# Mutating an antibody Fv against an anti-sigma factor antagonist

The surface covered by this antibody Fv was a largely hydrophobic patch of helices and loops, edged with charged residues, on an anti-sigma factor antagonist from Candidatus Kryptonia. All structures and binding effects described here were computed, not measured.

Target: MAKREREKNFDVEIEEKNSVKVLNLRGYLDAYTSLKFEEVMKKLVEGGSYKLVVNMKNLSYISSAGFGVFMAFVDEVRKNGGDIKFCCLSKKIDEIFELLGFKHIFSVLNSENEAIKSFEKVRVKNVKGRKK

Starting Fv: VH: DVQLQESGPSLVKPSQTLSLTCSVTGDSRNSFLWSWIRKFPGNRLEYMGYVLSDGFTKYNPSLKSRISITRDTSKNQYYLDLNSVTTEDTATYYCANLFLEYWGQGTLVTVSA VL: DIVLTQSPATLSVTPGNSVSLSCRASQSVRDFLHWYQQKSHESPRLLIKYATMSESGIPSRFSGSGSGTDFTLSINSVETEDFGMYFCQQFRSSVRTFGGGTKLEIK

Predicted complex (target, then binder):
Amino acid sequence: MAKREREKNFDVEIEEKNSVKVLNLRGYLDAYTSLKFEEVMKKLVEGGSYKLVVNMKNLSYISSAGFGVFMAFVDEVRKNGGDIKFCCLSKKIDEIFELLGFKHIFSVLNSENEAIKSFEKVRVKNVKGRKK
Amino acid sequence: DVQLQESGPSLVKPSQTLSLTCSVTGDSRNSFLWSWIRKFPGNRLEYMGYVLSDGFTKYNPSLKSRISITRDTSKNQYYLDLNSVTTEDTATYYCANLFLEYWGQGTLVTVSA
Amino acid sequence: DIVLTQSPATLSVTPGNSVSLSCRASQSVRDFLHWYQQKSHESPRLLIKYATMSESGIPSRFSGSGSGTDFTLSINSVETEDFGMYFCQQFRSSVRTFGGGTKLEIK
């Protein structure tokens, strides 16, 4: 009964973990609420945050305009050495990503920890004993 | 917000390539995936496929060998090419965004000798 | 392909009365079903998304219900501007498909 079927508003909470900004989305990301979200993304990217994880666990709905916010920033983020990675997709949203080819564009990971860790590259590589 | 408009020839001869343009104006943040849909005489609608702004496409398997959807992001234009048309390709052609929330006005293309 | 069967093909109604339009899918599409209205000489207009969610700006007399294989679009107190074609559309599979439509006409 007390379900969340109703969450019509949109909210985003930002956390920083291991130099990665984690955006926890909640509610409905539609043509109206995407304007608010675009401002959030703009401030992050202008402030130099280029390692972004989008946690979709509590997102109930996303429209074309919602996806468009990510598309609007991904090139700039990648040009600056970062990425926009997604995690914790519901079954429904995961299927939408698959249907629309978004996994061709974006990395989608099963958990937030995996997504954060995916920004850690070096494990060394050996390259350490190498040249440069 | 977003407005879409199809343009192209209204008459195409059999065996030729049908080529249409979708011009998009308005808030580009709201759209990055464009679809083509056609409506046959008799009101049957068929989803043809889509293109993403980075050029990735996906096509209805029934059209796979004949269809090409491309884009020019600098002009905010998206293109449909359908090769080797027959009279059965006569239809009104629409472009629309990702979830078909915004549709163009449609353009009738008749395939006839 | 997932076949969507709409019934009735034509529905005649006097303005002021209420109607229900049916869409049945050949296999479950869960709630991945949209409803569209298309009036003469116009492009399709999205009314209901995900079976039950009204699109912004759509009059409240339109509502959708159902999930799985059986879906209904209801129009309470039909107005003269509501006459035209109504289509359901599924996108649960990679090949999106549309129903054959229901024509709503004045009685």
């Amino acid at each position: 009964m007390a379900k969340r079927e109703r969450e019509k508003n949109f909210d985003v909470e930002i956390e920083e973990k291991n130099s990665v900004k984690v955006l926890n989305l909640r509610g409905y990301l539609d043509a109206y609420t995407s304007l608010k979200f675009e401002e959030v993304m703009k401030k992050l990217v202008e402030g130099g945050s280029y390692k972004l994880v989008v946690n979709m666990k509590n997102l109930s709905y996303i429209s074309s305009a919602g996806f468009g916010v990510f598309m609007a920033f991904v090139d700039e983020v990648r040009k600056n050495g970062g990425d926009i990675k997604f995690c914790c997709l519901s079954k429904k949203i995961d299927e939408i990503f698959e249907l629309l080819g978004f996994k061709h564009i974006f990395s989608v990971l099963n958990s937030e920890n995996e997504a954060i860790k995916s920004f850690e590259k070096v494990r060394v590589k050996n390259v350490k004993g190498r040249k440069k | 917000d977003v407005q879409l408009q199809e343009s192209g020839p209204s008459l195409v001869k059999p065996s030729q390539t049908l080529s249409l343009t979708c011009s998009v104006t308005g808030d580009s943040r709201n759209s990055f995936l464009w679809s083509w849909i056609r409506k046959f005489p008799g009101n049957r609608l068929e989803y043809m496929g889509y293109v993403l702004s980075d050029g990735f496409t996906k096509y209805n398997p029934s059209l796979k060998s004949r269809i090409s959807i491309t884009r020019d992001t600098s002009k905010n234009q998206y293109y449909l090419d359908l090769n080797s048309v027959t009279t059965e390709d006569t239809a009104t052609y629409y472009c629309a965004n990702l979830f078909l929330e915004y549709w163009g006005q449609g353009t009738l293309v008749t395939v006839s000798a | 392909d997932i076949v969507l069967t709409q019934s009735p093909a034509t529905l005649s109604v006097t303005p002021g009365n209420s109607v229900s339009l049916s869409c049945r899918a050949s296999q479950s599409v869960r709630d991945f079903l949209h409803w569209y209205q298309q009036k003469s000489h116009e492009s399709p207009r999205l009314l209901i998304k995900y079976a039950t969610m009204s699109e912004s700006g759509i009059p409240s007399r339109f509502s959708g219900s159902g999930s799985g294989t059986d879906f209904t679009l209801s129009i309470n107190s039909v107005e003269t501007e509501d006459f035209g074609m109504y289509f359901c559309q599924q996108f649960r599979s990679s090949v999106r498909t549309f129903g054959g439509g229901t024509k709503l006409e004045i009685k």

Residues are numbered sequentially along each chain. Each design was built on the best one so far, called the reference.

## Heavy F32R + F99L, light T52S + F91L

Heavy F32 lay against target F67, G68, M71 and F102, and heavy F99 against target S63, S64, F67, I96 and L100. Light F91 touched target L99, while light T52 had no lasting contact. In this variant, predicted recognition of the target improved over the starting Fv.

Heavy R32 met target A72. Heavy L99 gave up some packing but kept the backbone hydrogen bond to target S64, and light L91 added target I96. Leucines may fit here more easily than rigid rings, though no mutation was isolated. All four were carried forward.

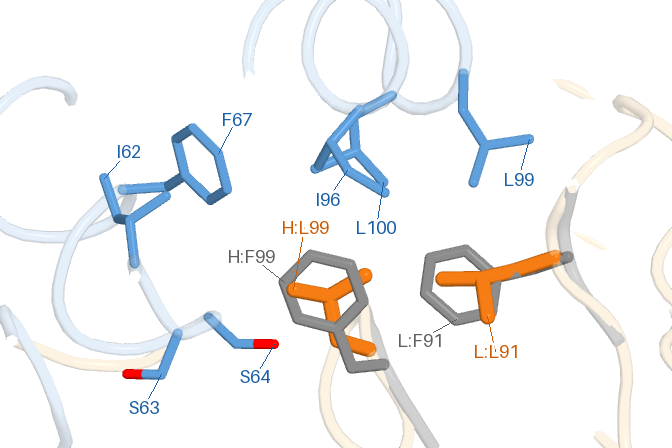
Heavy F99L and light F91L near target S64, F67, I96, L99 and L100, with old side chains gray, new ones orange and target residues blue. In every panel, a dashed line is a polar contact in that particular model; the text follows the consensus of the predictions, so the two can differ.

## Light S94K

Light S94, in CDR-L3, only grazed target L99. With S94K in place, the target was predicted to be engaged better than by the reference.

The lysine also just grazed that leucine, so the contacts did not explain the gain. The mutation was kept.

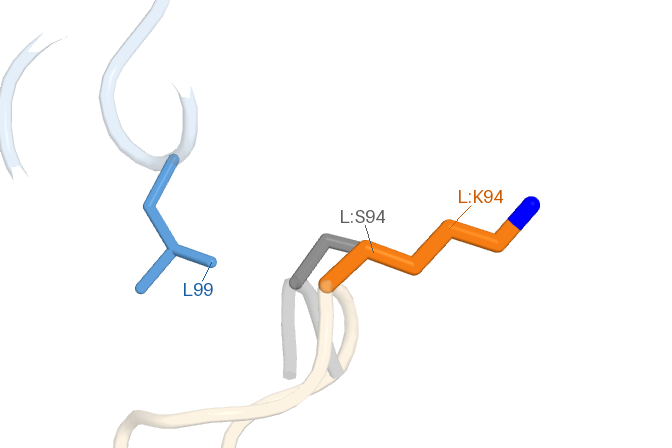
Light S94K beside target L99.

## Light Y50D + R96F

Light Y50 rested on target Y61, K92 and I96, and light R96 brushed target L100. When the pair was modeled, the complex was greatly destabilized.

Light D50 formed a salt bridge with target K92 but lost target I96, and light F96 reached target L99. Light K49 lost its hydrogen bond to target Y61. An exposed salt bridge may be a poor trade for broad aromatic packing, although R96F could share the blame. Neither was kept.

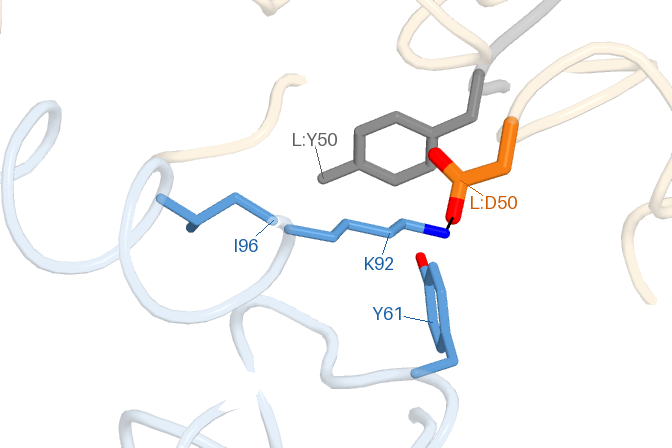
Light Y50D with target Y61, K92 and I96.

## Heavy R29Y + N30F + L99F, light R30Q

Heavy R29 touched target L35 and paired with target E38, while heavy N30 met target A65. Heavy L99 packed against target S63 and L100. Light R30 lay against target K91 and paired with target E95. The modeled complex suggested that these mutations loosened binding relative to the reference.

Heavy F99 regained its original contacts, but heavy Y29 lost touch with the target, and heavy F30 and light Q30 only skimmed it. Losses at the rim may have outweighed the extra central packing. The reference stood.

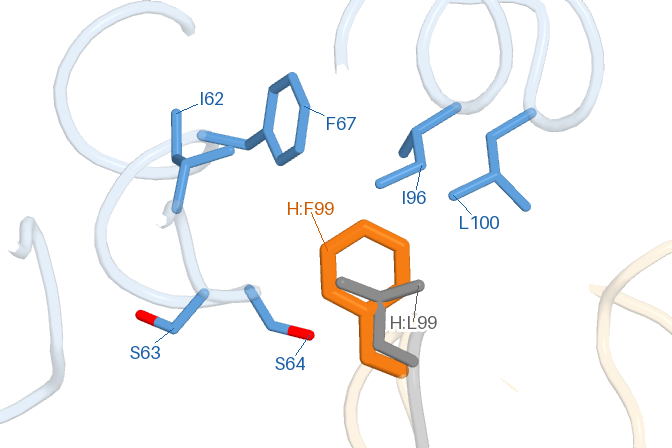
Heavy L99F among target S63, S64, F67, I96 and L100.

## Heavy L52I

Consider heavy L52I, at a CDR-H2 position touching target F102 and I105. It tended to leave predicted binding alone.

Isoleucine reached the same partners, suggesting that this hydrophobic spot accepted either branching pattern. Leucine stayed.

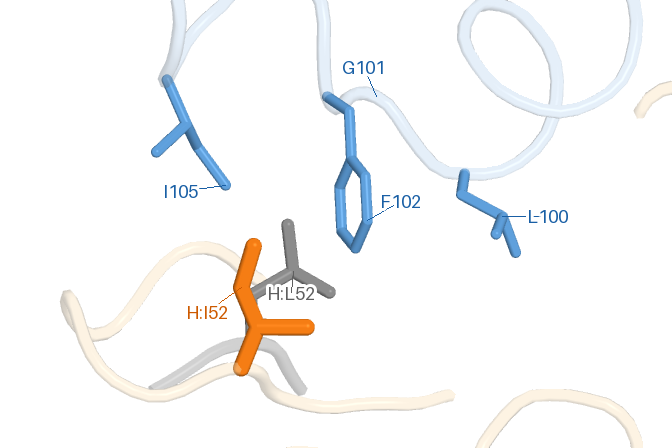
Heavy L52I next to target F102 and I105.

## Heavy R29I + F56N + L99F, light L91F

Heavy R29 paired with target E38, and heavy F56 leaned on target H104. Heavy L99 met target S63 and L100, and light L91 met target I96 and L99. The predicted effect on binding was strongly negative.

The Fv could not be placed reliably, so new contacts were unknown. Removing a salt bridge and an aromatic contact while enlarging two central side chains may have been too disruptive. The set was dropped.

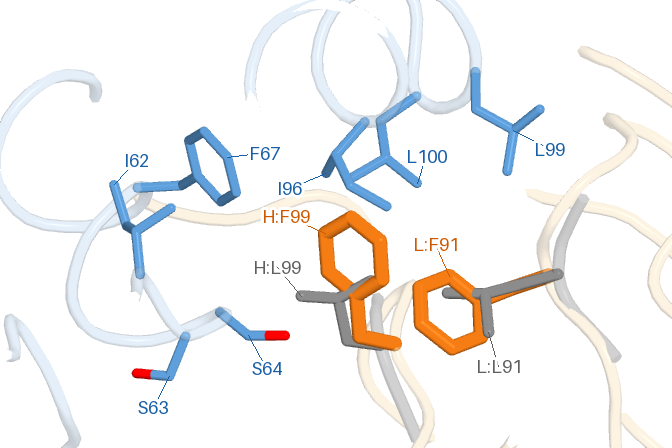
Heavy L99F and light L91F, overlaid on the reference pose, near target S64, F67, I96, L99 and L100.

## Heavy L99N, light F32D + M53I + R92F

Heavy L99 packed against target S63 and L100, light F32 against target K92, E95 and I96, and light M53 against target Y28 and Y61. Light R92 paired with target E95. In this variant, predicted recognition was far poorer than in the reference.

No trustworthy binding mode emerged. Asparagine and aspartate are costly to bury against hydrophobic surface, a plausible but unisolated cause. Nothing was kept.

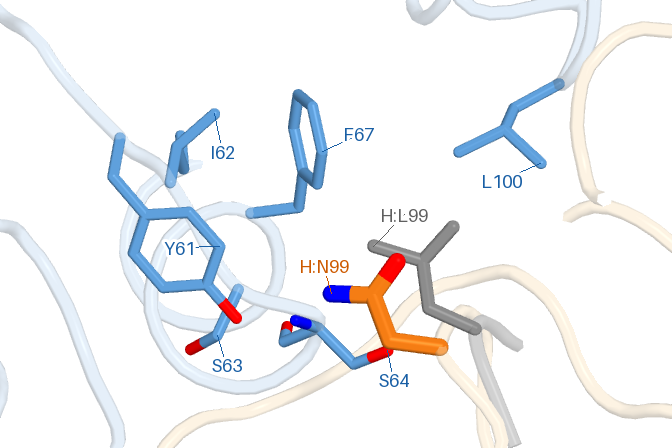
Heavy L99N, overlaid on the reference pose, near target S63, S64, F67 and L100.

## Light S54L

Light S54, in CDR-L2, had no persistent target contact. With S54L in place, the modeled target was engaged about as well as by the reference.

Leucine found no partner either, and heavy R32 and L33 lost some packing without apparent cost. Serine stayed.

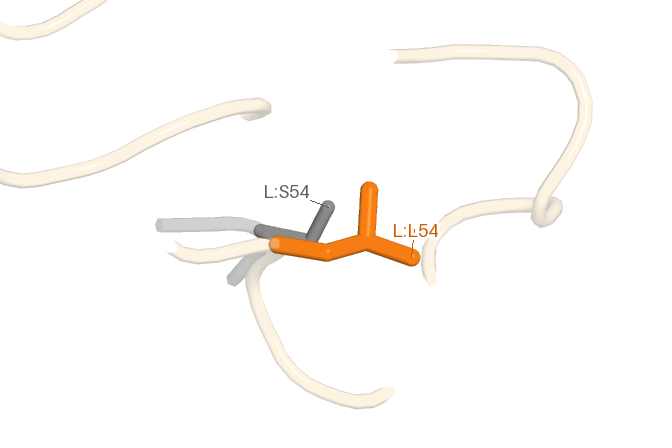
Light S54L, with no target residue near enough to draw.

## Heavy S53A

Heavy S53 made glancing contact with target M71. When S53A was modeled, the complex was essentially unaffected.

Alanine made the same faint contact, so the hydroxyl probably contributed little. The reference was unchanged.

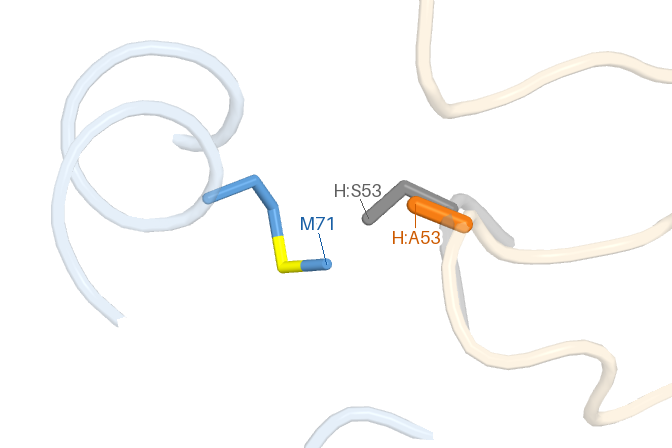
Heavy S53A beside target M71.

## Heavy G55R, light R30D

Heavy G55 had no regular target contact. Light R30 formed a salt bridge with target E95 but also lay against the like-charged target K91. The modeled complex suggested that the pair tightened binding relative to the reference.

Heavy R55 found no steady partner, and light D30 sat near the like-charged target E95. Elsewhere, heavy R32 traded contact with target M71 for a salt bridge to target E38, and heavy L52 and F56 gained target G101. Those shifts, or relief of repulsion from target K91, may explain the gain. Both mutations were carried forward.

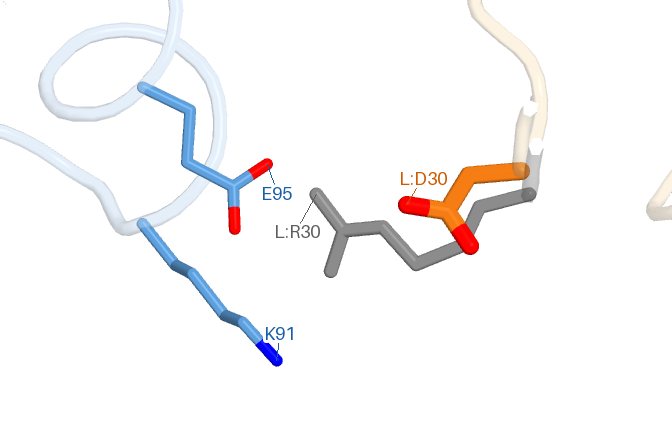
Light R30D with target K91 and E95.

## Heavy L52I + T57A

Consider heavy L52I + T57A, where the leucine touched target G101, F102 and I105 and the threonine had no stable contact. The pair tended to leave predicted binding where it was.

Heavy I52 kept target F102 and I105 but lost G101, and heavy A57 stayed clear of the target. Preserving the hydrophobic contacts apparently sufficed. Neither mutation was adopted.

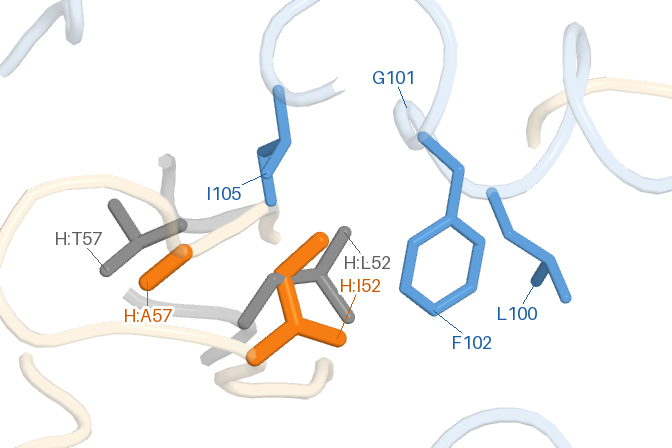
Heavy L52I + T57A near target G101, F102 and I105.

## Heavy L99I

Heavy L99 packed against target S63 and L100, and its backbone hydrogen-bonded to target S64. The predicted effect of L99I on binding was neutral.

Isoleucine preserved these contacts and added target F67, while heavy E101 lost a hydrogen bond to target Y61. Either aliphatic side chain seemed to fit, and leucine remained.

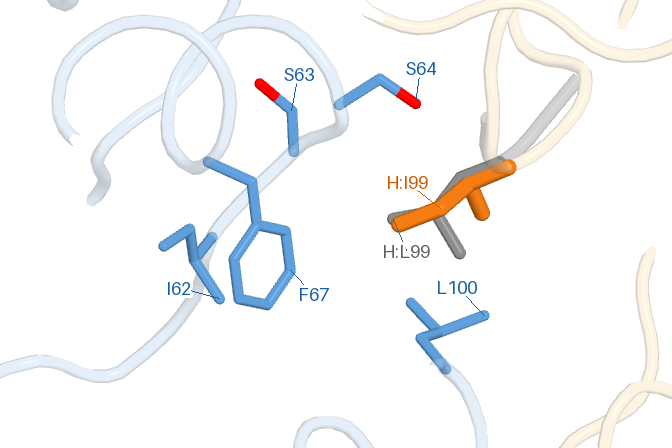
Heavy L99I with target S63, S64, F67 and L100.

## Heavy R29Y + F56T, light K49Y + M53Y

Heavy R29 now only brushed target E38, and heavy F56 covered target G101 and H104. Light K49 hydrogen-bonded to target Y61, and light M53 touched target Y28 and Y61. In this variant, predicted recognition was much poorer than in the reference.

Heavy Y29 spread over target L35, E38, A65 and G68. However, heavy T56 lost target G101, light Y49 lost the hydrogen bond, and light Y53 lost target Y61. Weakening these established contacts may have cost more than the new packing supplied. The set was discarded.

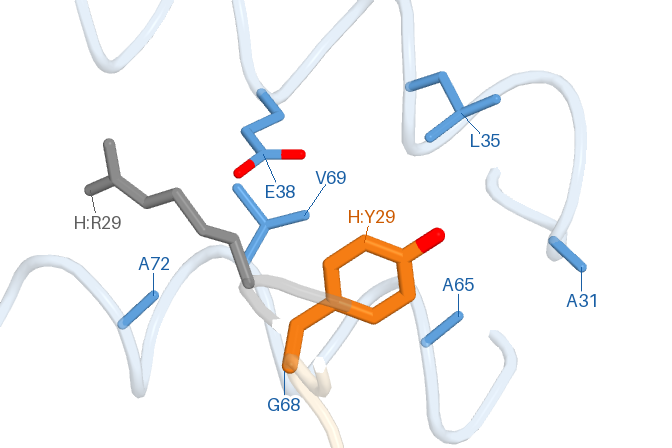
Heavy R29Y among target L35, E38, A65 and G68.

## Light S54T

Light S54 still made no sustained contact. With S54T in place, predicted engagement of the target roughly matched the reference.

Threonine, like leucine earlier, found no partner, as expected outside the interface. Serine was retained.

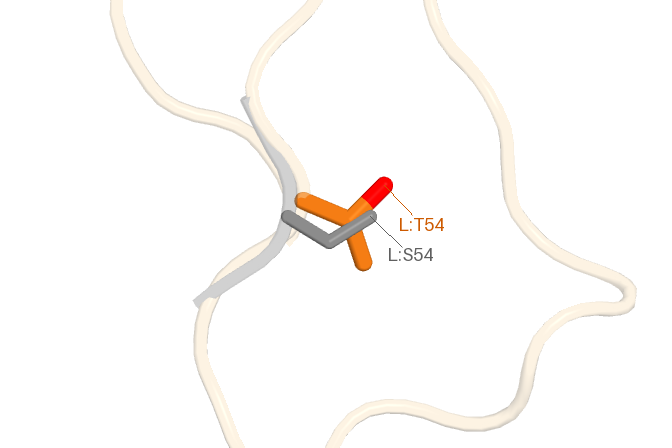
Light S54T, with no target residue in drawing range.

## What the predictions favor for this target

The best design carried heavy F32R + G55R + F99L and light R30D + T52S + F91L + S94K. It was predicted to bind far better than the starting Fv, with a confidently modeled interface.

Final Fv: VH: DVQLQESGPSLVKPSQTLSLTCSVTGDSRNSRLWSWIRKFPGNRLEYMGYVLSDRFTKYNPSLKSRISITRDTSKNQYYLDLNSVTTEDTATYYCANLLLEYWGQGTLVTVSA VL: DIVLTQSPATLSVTPGNSVSLSCRASQSVDDFLHWYQQKSHESPRLLIKYASMSESGIPSRFSGSGSGTDFTLSINSVETEDFGMYFCQQLRSKVRTFGGGTKLEIK

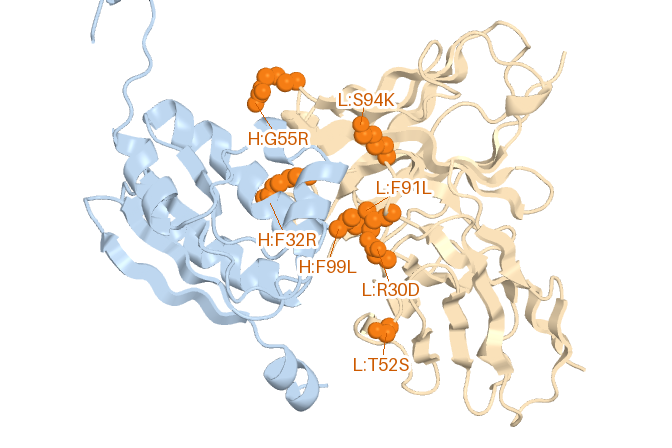
The final complex, with the target pale blue, the Fv pale orange and the mutated side chains as orange spheres.

At the center, the predictions favored hydrophobic side chains: heavy L33 and L98 over the patch formed by target F67, M71, L100 and F102, and leucine or isoleucine at heavy 52 and 99. Heavy Y50 hydrogen-bonded to the backbone of target L100. Target S64 was held by heavy E101 and the backbones of heavy L98 and L99.

Around this center, the favored designs kept aromatics at heavy 56, against target H104, and at light 32 and 50, against target K92 and I96. Light K49 and M53 flanked target Y61. Complementary charges lined the rim, with heavy R32 facing target E38 and light D31 facing target K92. Heavy 53 and light 54 were indifferent to the substitutions tried.

The predictions argued against replacing the aromatics with small polar residues, putting asparagine at heavy 99, disturbing the contacts around target Y61, or removing heavy R29. Each warning came from combined mutations, so none established the cost of a single change.